The target is a ModE family transcriptional regulator from Oceanidesulfovibrio, and the sequence used may represent just one of its domains. The binder is an antibody Fv made of heavy-chain (HC) and light-chain (LC) variable domains.

Target sequence: MKRRKPRPSPSPGGRNNGPHPVIRLRLWLETEDGVMLGLGRLLLLEAIRDEGSLKKAAERLGMSYRAAWGKLKTTEEALAEPLLEKVCGGRGYKLTPFAADLVADFRKLYDEVENKAASSAAMFPFAVHRYGE

Starting design: VH: EVQLQESGPSLVKPSQTLSLTCSVTGDSVRSGAWSWIRKFPGNKLEYMGYIRFDGRTKYHPSLKSRISITRDTSKNQYYLQLNSVTTEDTATYYCARFPYDYWGQGTSVTVSS VL: DIVLTQSPATLSVTPGDSVSLSCRASQSVDGNLHWYQQKSHESPRLLIKYAFFSLSGIPSRFSGSGSGTDFTLSINSVETEDFGMYFCQQLDEFPSTFGGGTKLEIK

A model of the two together, with the target as the first chain:
Amino acid sequence: MKRRKPRPSPSPGGRNNGPHPVIRLRLWLETEDGVMLGLGRLLLLEAIRDEGSLKKAAERLGMSYRAAWGKLKTTEEALAEPLLEKVCGGRGYKLTPFAADLVADFRKLYDEVENKAASSAAMFPFAVHRYGE
Amino acid sequence: EVQLQESGPSLVKPSQTLSLTCSVTGDSVRSGAWSWIRKFPGNKLEYMGYIRFDGRTKYHPSLKSRISITRDTSKNQYYLQLNSVTTEDTATYYCARFPYDYWGQGTSVTVSS
Amino acid sequence: DIVLTQSPATLSVTPGDSVSLSCRASQSVDGNLHWYQQKSHESPRLLIKYAFFSLSGIPSRFSGSGSGTDFTLSINSVETEDFGMYFCQQLDEFPSTFGGGTKLEIK
Repeated sequence: MKRRKPRPSPSPGGRNNGPHPVIRLRLWLETEDGVMLGLGRLLLLEAIRDEGSLKKAAERLGMSYRAAWGKLKTTEEALAEPLLEKVCGGRGYKLTPFAADLVADFRKLYDEVENKAASSAAMFPFAVHRYGE
Repeated sequence: EVQLQESGPSLVKPSQTLSLTCSVTGDSVRSGAWSWIRKFPGNKLEYMGYIRFDGRTKYHPSLKSRISITRDTSKNQYYLQLNSVTTEDTATYYCARFPYDYWGQGTSVTVSS
Repeated sequence: DIVLTQSPATLSVTPGDSVSLSCRASQSVDGNLHWYQQKSHESPRLLIKYAFFSLSGIPSRFSGSGSGTDFTLSINSVETEDFGMYFCQQLDEFPSTFGGGTKLEIK
């Protein structure tokens, strides 16, 4: 899940004088056993890819190591696939080829749907902004 | 309510093939990963191997020359075949679903003349 | 193969005691360790997965801790239903392996 930007405080430093709607997307894959993959798990896997460490990824996302570990293992259970492999030389982790492809595919899907939602929001009688702008 | 149940012979002669069936209800062998685990006399547990939703298998190295795990998705069952058994294969055999939150009740197999 | 060493082999206690069961791995398994209870004539029951996470329906008196090579299953205020065998299992490297078990018995 993308980390939500703070909203401005009221003036001086206050909120805008009219509506400031933001379109948000919730998209996830699930089975009968629960969530398989959603934005939160995508963000975790991308952070692990970028940081090379679950601990650093958890820090970047503002979550405890235990929470990140649990989210990773629950995702592996839902996919029946390992998601991390140790880097040659024993320092850190990288995504498995399966996980790297999954992350790329789900990110692409998420972005395409989000773009369509944003472009379609022109049907409203007021401006609608993307989350994180 | 996921349930797993082992079935097969309780007595097998040395050098024969042990064949066991795991019948699964409440879940599909077309998803996840499905394992065989055995418990020897003396409470030692051994992970034997698994079959994945895509049909790929992985076997304990000490067994790889004589073990086969297969499935029949139309019957929602998966199977253990262990060739050339000896008395050292006497154990209780369990089927279990990854991540091992559900186990069968176990079936006792004795290998004896 | 990764060897898991459980200690003690037998632990004799009175109901109400709090106890800790040890599992030590021959190399780091990170947090890839499960804890099981097995009573006579029953299949193993998964108590704690991935070192820390209790399964649904497991009493809160059971908790797991540790990472790397040293792991602990804690039972706060043992009840009579808790007596039986306890096993750890590592899932870090194939083949997965199990500890030799700790028997929890009434004093």

The site on the target includes helical residues Arg66, Trp69, Gly70, Lys73 and Glu77, strand residues Lys86 and Tyr93, and loop residues Asp33, Ala80 and Glu81. In the starting design, the LC covers the helix around Trp69 and reaches the strand residues, while the HC meets Glu77, Ala80 and Glu81.

Numbering is sequential along each chain and follows no antibody scheme. Binder residues are marked HC or LC, and all others belong to the target. Every structure and outcome described here is a model's prediction, and none has been checked by experiment. Each candidate is built on the current lead, initially the starting design, and compared with it.

## Candidate 1: LC G31Y

LC Gly31, in CDR-L1, only grazes the target's Trp69. With tyrosine in its place, predicted affinity is much lower, and the model cannot place the antibody reliably. The large ring may not fit so close to the helix, or the loop may need a backbone shape that glycine adopts more easily. The starting design remains the current lead.

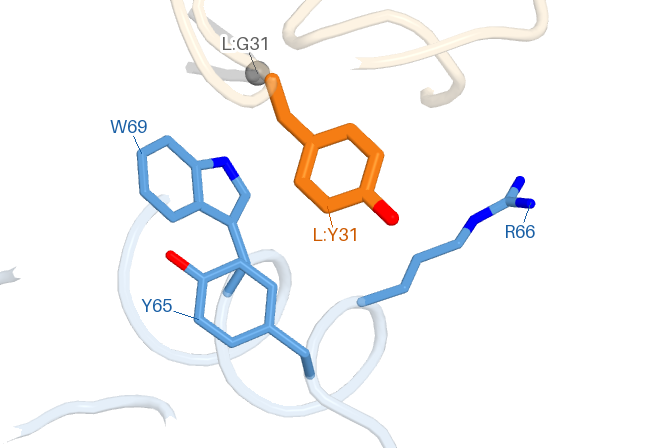
LC G31Y beside target Tyr65, Arg66 and Trp69, with the old side chain in gray, the new one in orange and target residues in blue, as in all close-ups. Here and below, any dashes link polar atoms that lie close in one sampled model; some don't hold up in repeat predictions, and the text doesn't count them.

## Candidate 2: LC Y50P and F52Y

Both mutations lie in CDR-L2. LC Tyr50 packs against Trp69, Lys73 and Glu77, with a backbone hydrogen bond to Trp69 and a hydrogen bond to Glu77. LC Phe52 rests on Arg66 and Trp69 and has a backbone hydrogen bond to Arg66.

The pair gives a far lower predicted affinity and is discarded. No dependable binding mode emerges. Proline removes a well-connected ring and constrains the backbone, which could explain the loss, but this candidate does not separate the two mutations.

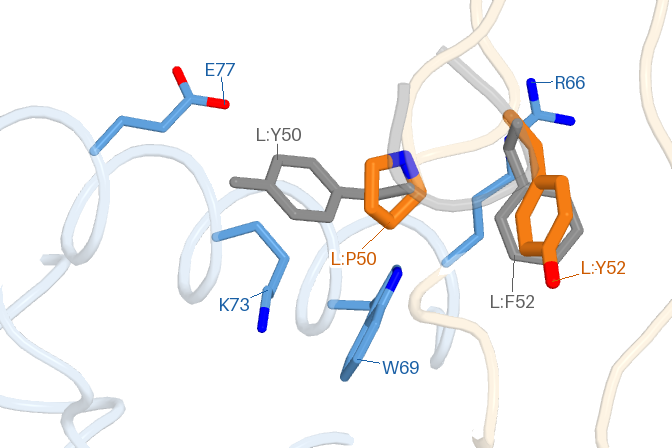
LC Y50P and F52Y, overlaid on the earlier design's pose, with target Arg66, Trp69, Lys73 and Glu77.

## Candidate 3: HC G32E

Glutamate replaces HC Gly32, a CDR-H1 residue in marginal contact with Ala80. Predicted affinity is sharply lower, and the mutation is dropped. The modelled complex is too uncertain to yield contacts. Charge repulsion is a plausible cause, since the HC faces an acidic region containing the target's Asp33, Glu77 and Glu81.

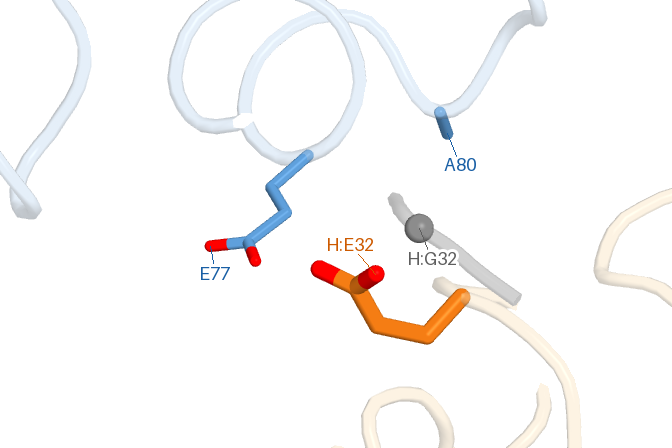
HC G32E with target Glu77 and Ala80.

## Candidate 4: HC G32K

The same glycine, with its faint contact to Ala80, now becomes lysine. Predicted affinity is higher, and this candidate becomes the current lead.

HC Lys32 forms a salt bridge with the target's Asp33. Lysine and glutamate are both long, flexible residues, so their opposite outcomes suggest that charge matters more than size here. The positive charge may also offset the repulsion between HC Asp27 and the same target aspartate.

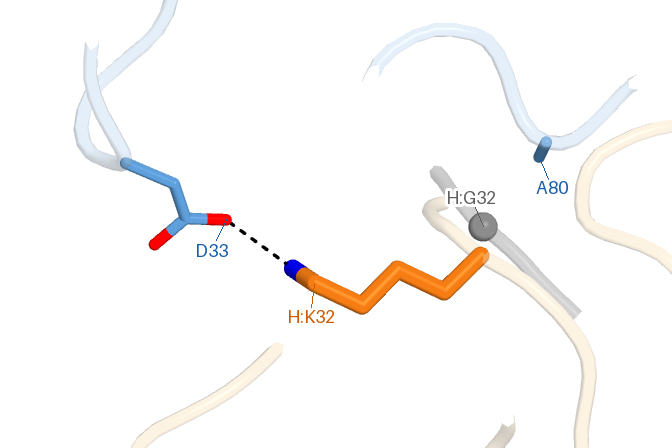
HC G32K with target Asp33 and Ala80.

## Candidate 5: HC A33V

HC Ala33, the next residue in CDR-H1, has no consistent contact with the target. Changing it to valine gives a higher predicted affinity, so the mutation joins HC G32K in the current lead.

HC Val33 just reaches Ala80. A small branched hydrocarbon suits the methyl group of alanine, but so light a contact does not fully explain the gain. Valine may also help to steady the loop.

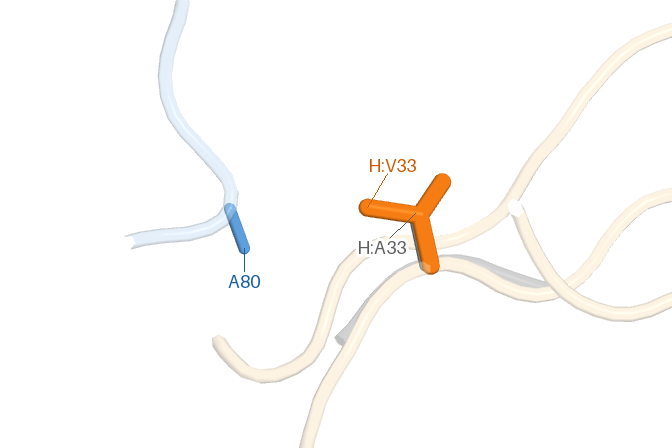
HC A33V with target Ala80.

## Candidate 6: LC F52L

In the current lead, LC Phe52 lies against Arg66 and Trp69. Leucine at this position leaves predicted affinity essentially unchanged, and the phenylalanine is kept.

LC Leu52 packs against Arg66 and makes a backbone hydrogen bond to it, but no longer packs against Trp69. Nearby, LC Tyr50 gains packing with Glu77. These changes may roughly cancel, suggesting that a nonpolar side chain can serve here without being aromatic.

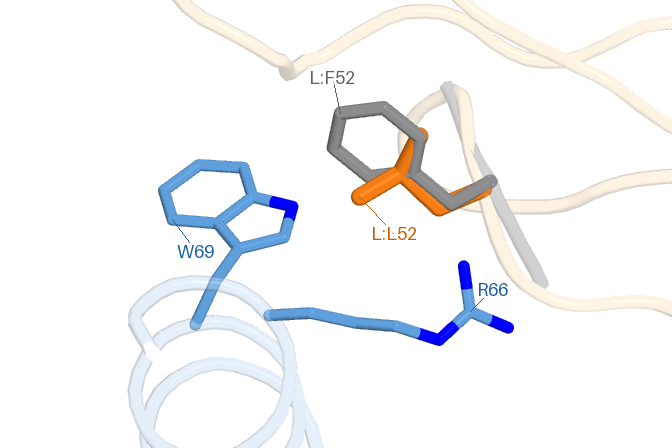
LC F52L with target Arg66 and Trp69.

## Candidate 7: LC G31L

This candidate puts leucine in place of LC Gly31, which makes only a glancing contact with Trp69. Predicted affinity is lower, and the current lead stands.

The new contacts look attractive on their own. LC Leu31 packs against Tyr65, Arg66 and Trp69, while LC Asp30 gains packing with Tyr65 and Trp69 and a hydrogen bond to Tyr65. However, LC Asn32 loses its hydrogen bond to Lys73, LC Tyr50 loses its backbone hydrogen bond to Trp69, and LC Phe52 no longer rests on Trp69. Making room for the leucine appears to shift the LC, at a cost greater than the added packing repays.

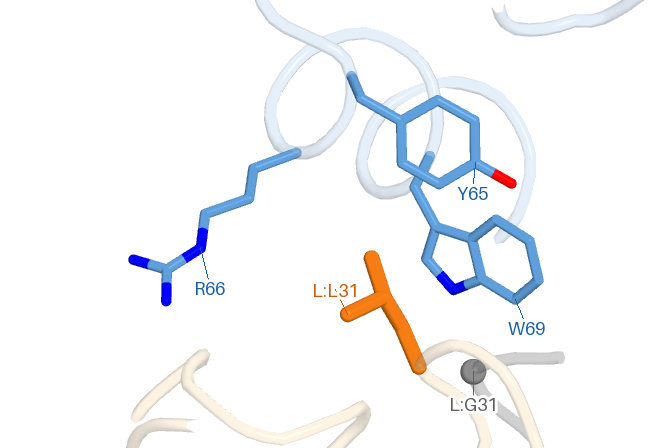
LC G31L with target Tyr65, Arg66 and Trp69.

## Candidate 8: LC G31D

Aspartate is next at LC Gly31, on the edge of Trp69. The result is a far lower predicted affinity, with no well-defined placement of the antibody, and the glycine stays. Aromatic, aliphatic and acidic replacements have now all fared worse. Their shared problem is probably the presence of a side chain, whether through crowding or altered loop geometry.

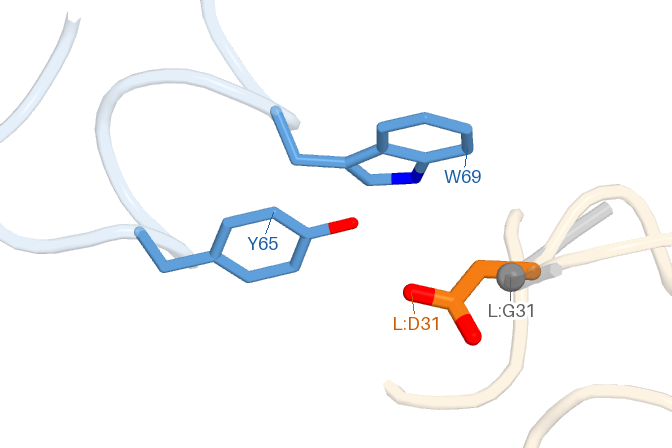
LC G31D with target Tyr65 and Trp69.

## Candidate 9: LC F53A

LC Phe53, in CDR-L2, covers Arg66, Trp69 and Gly70. When it is trimmed to alanine, predicted affinity is much lower, so the mutation is rejected. The model finds no convincing arrangement of the complex. Because Gly70 has no side chain, it leaves an open patch on the helix that a bulky binder residue can fill, and a methyl group is probably too small to do so.

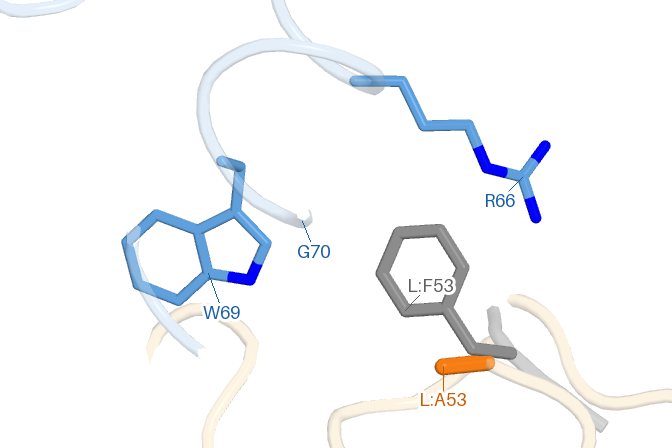
LC F53A with target Arg66, Trp69 and Gly70.

## Candidate 10: LC F53L

Leucine replaces the same LC phenylalanine over Arg66, Trp69 and Gly70. Predicted affinity is about the same, and the current lead is retained.

LC Leu53 still packs against Trp69 and Gly70, although the Arg66 contact disappears, as does the packing of LC Asn32 against Trp69. Set beside the alanine result, this suggests that hydrophobic bulk over Trp69 and Gly70 matters more than the ring itself.

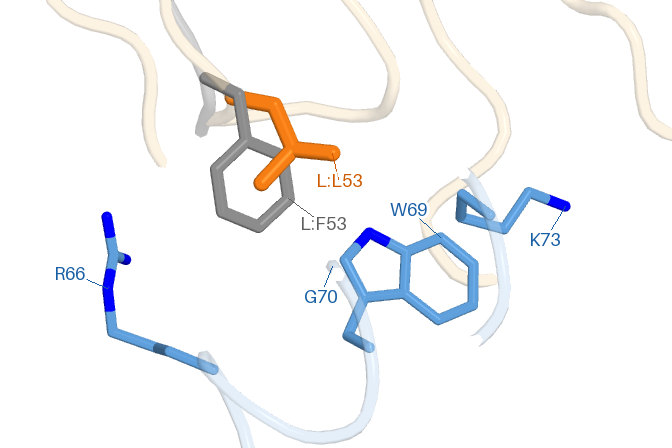
LC F53L with target Arg66, Trp69, Gly70 and Lys73.

## Candidate 11: LC K49R and F52D

LC Lys49, a framework residue, forms a salt bridge with Glu77, and LC Phe52 packs against Arg66 and Trp69. With arginine and aspartate in their respective places, predicted affinity is far lower. Neither mutation is carried forward.

The docking is too uncertain to show whether aspartate pairs with Arg66. It removes nonpolar surface that leucine preserved, while arginine keeps the charge of lysine but changes its shape. Either mutation, or both, could be responsible.

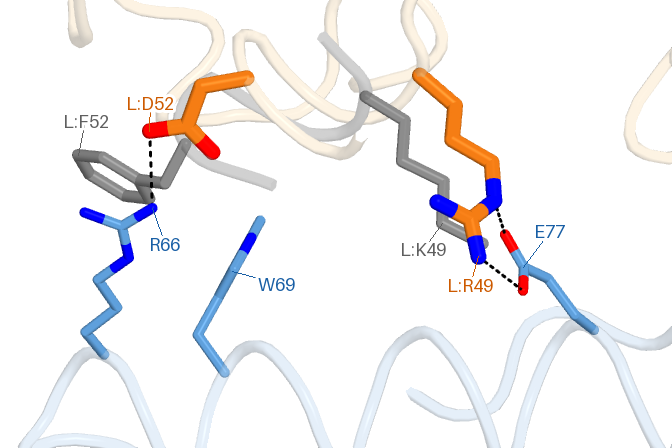
LC K49R and F52D with target Arg66, Trp69 and Glu77.

## Candidate 12: LC F53Q

Here glutamine takes the place of LC Phe53 and its packing against Arg66, Trp69 and Gly70. A much lower predicted affinity rules the candidate out, and its position on the target is unresolved. Glutamine is close to leucine in size but ends in a polar amide, which is costly to bury without hydrogen-bond partners. The three substitutions together imply that this position needs both bulk and hydrophobicity.

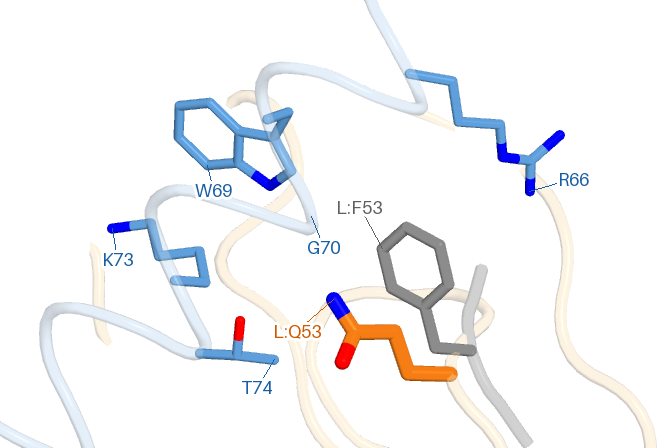
LC F53Q with target Arg66, Trp69, Gly70, Lys73 and Thr74.

## Candidate 13: LC Y50S

In the current lead, LC Tyr50 packs against Trp69 and Lys73, hydrogen-bonds to Glu77 and has a backbone hydrogen bond to Trp69. For the serine variant, predicted affinity is drastically lower, and tyrosine is kept.

No credible binding mode is found. Serine retains a hydroxyl group but probably lacks the reach and surface to span these residues. Loss of the tyrosine could therefore also account for candidate 2, although LC F52Y remains untested alone.

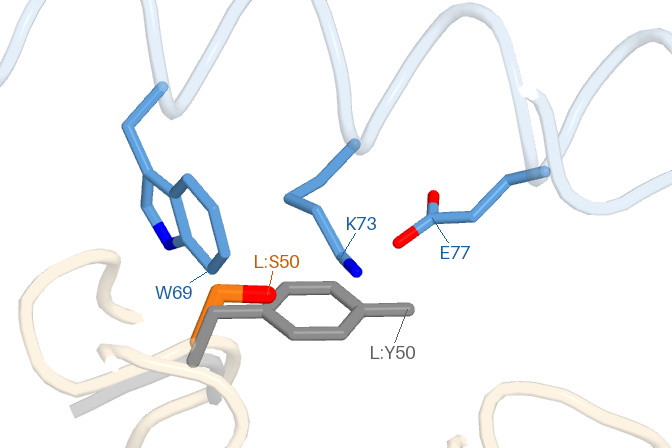
LC Y50S with target Trp69, Lys73 and Glu77.

## Candidate 14: HC F53Y and D54N

In CDR-H2, HC Phe53 packs against Ala80, and HC Asp54 sits near the like-charged Glu81. Mutating them to tyrosine and asparagine yields a higher predicted affinity, and both mutations enter the current lead.

HC Tyr53 keeps the Ala80 contact, extends its packing to Glu81 and hydrogen-bonds to that glutamate. The neutral HC Asn54 only brushes Glu81, and the clash of charges is gone. Adding a hydrogen-bond donor and removing a negative charge both suit an acidic partner, but their separate contributions are unknown.

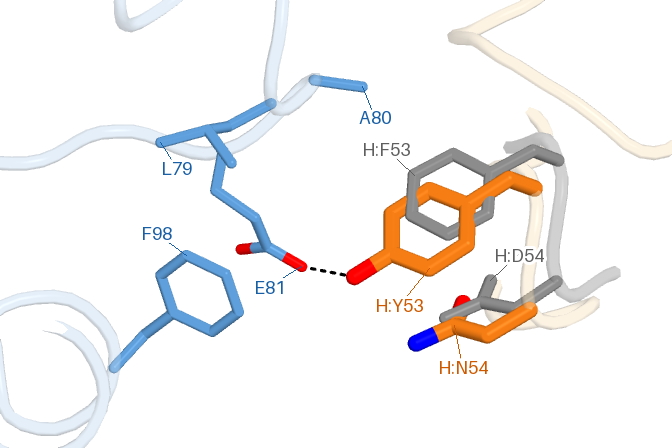
HC F53Y and D54N with target Leu79, Ala80, Glu81 and Phe98.

## Candidate 15: HC P99F and LC D30P

HC Pro99, in CDR-H3, packs against Glu77, while LC Asp30, in CDR-L1, hydrogen-bonds to Tyr93. With phenylalanine and proline substituted, predicted affinity is much lower, and the pair is set aside.

HC Phe99 still contacts Glu77. LC Pro30 packs against Trp69 and Tyr93 but loses the hydrogen bond. Elsewhere, LC Tyr50 gains packing with Glu77 and LC Glu93 forms a salt bridge with Lys86. These contacts do not readily explain so large a loss. Removing one proline and adding another may strain the loops, but neither mutation can be singled out.

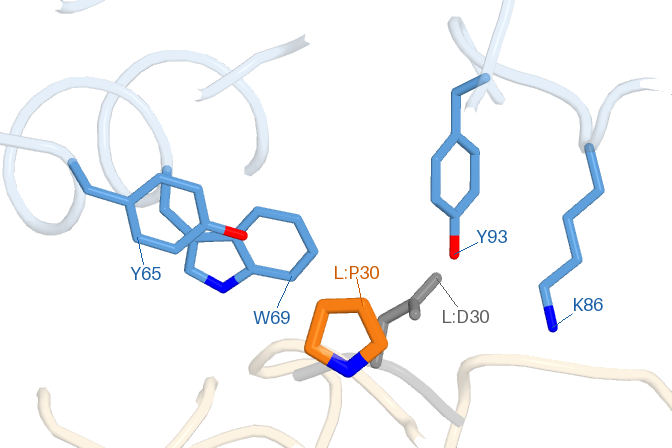
LC D30P with target Tyr65, Trp69, Lys86 and Tyr93.

## Final design

The best design is candidate 14, which carries HC G32K, A33V, F53Y and D54N with an unchanged LC. Its predicted affinity is far higher than that of the starting design, and the modelled interface is of moderate confidence.

Final sequence: VH: EVQLQESGPSLVKPSQTLSLTCSVTGDSVRSKVWSWIRKFPGNKLEYMGYIRYNGRTKYHPSLKSRISITRDTSKNQYYLQLNSVTTEDTATYYCARFPYDYWGQGTSVTVSS VL: DIVLTQSPATLSVTPGDSVSLSCRASQSVDGNLHWYQQKSHESPRLLIKYAFFSLSGIPSRFSGSGSGTDFTLSINSVETEDFGMYFCQQLDEFPSTFGGGTKLEIK

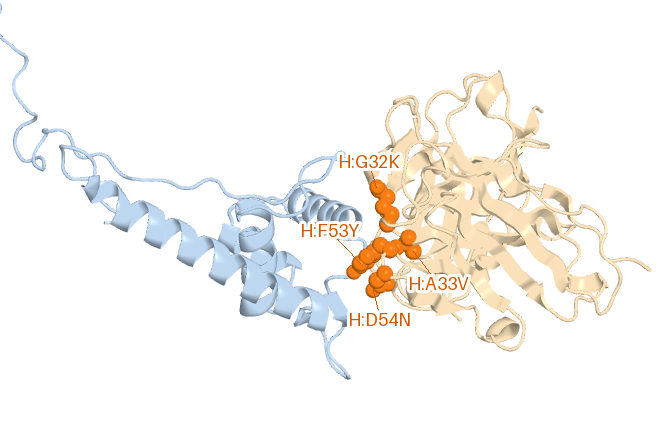
The whole final complex, with the target in pale blue, the binder in pale orange and side chains that differ from the start as orange spheres.

## What the target wants from a binder

On the helix around Trp69, the predictions favor close packing by large side chains: tyrosine at LC 50, and phenylalanine or leucine at LC 52 and LC 53, with each leucine tested only singly. Glycine is preferred at LC 31. Polar contacts surround this core, from LC Asn32 to Lys73, LC Lys49 to Glu77, LC Asp30 to Tyr93 and LC Asp92 to Lys86, although none of these positions was mutated alone.

On the acidic side of the site, the predictions favor positive or neutral hydrogen-bond donors. HC Lys32 pairs with Asp33, while HC Arg52 and Tyr53 engage Glu81 beside a neutral HC Asn54. HC Val33 and Tyr53 supply nonpolar contact with Ala80, and HC Phe98 and Pro99 rest on Glu77.

The predictions argue against negative charge at HC 32, added side chains at LC 31, shrinking LC Tyr50, and small or polar residues at LC 53. They also disfavor gaining new contacts at the expense of the existing hydrogen bonds and packing around Trp69.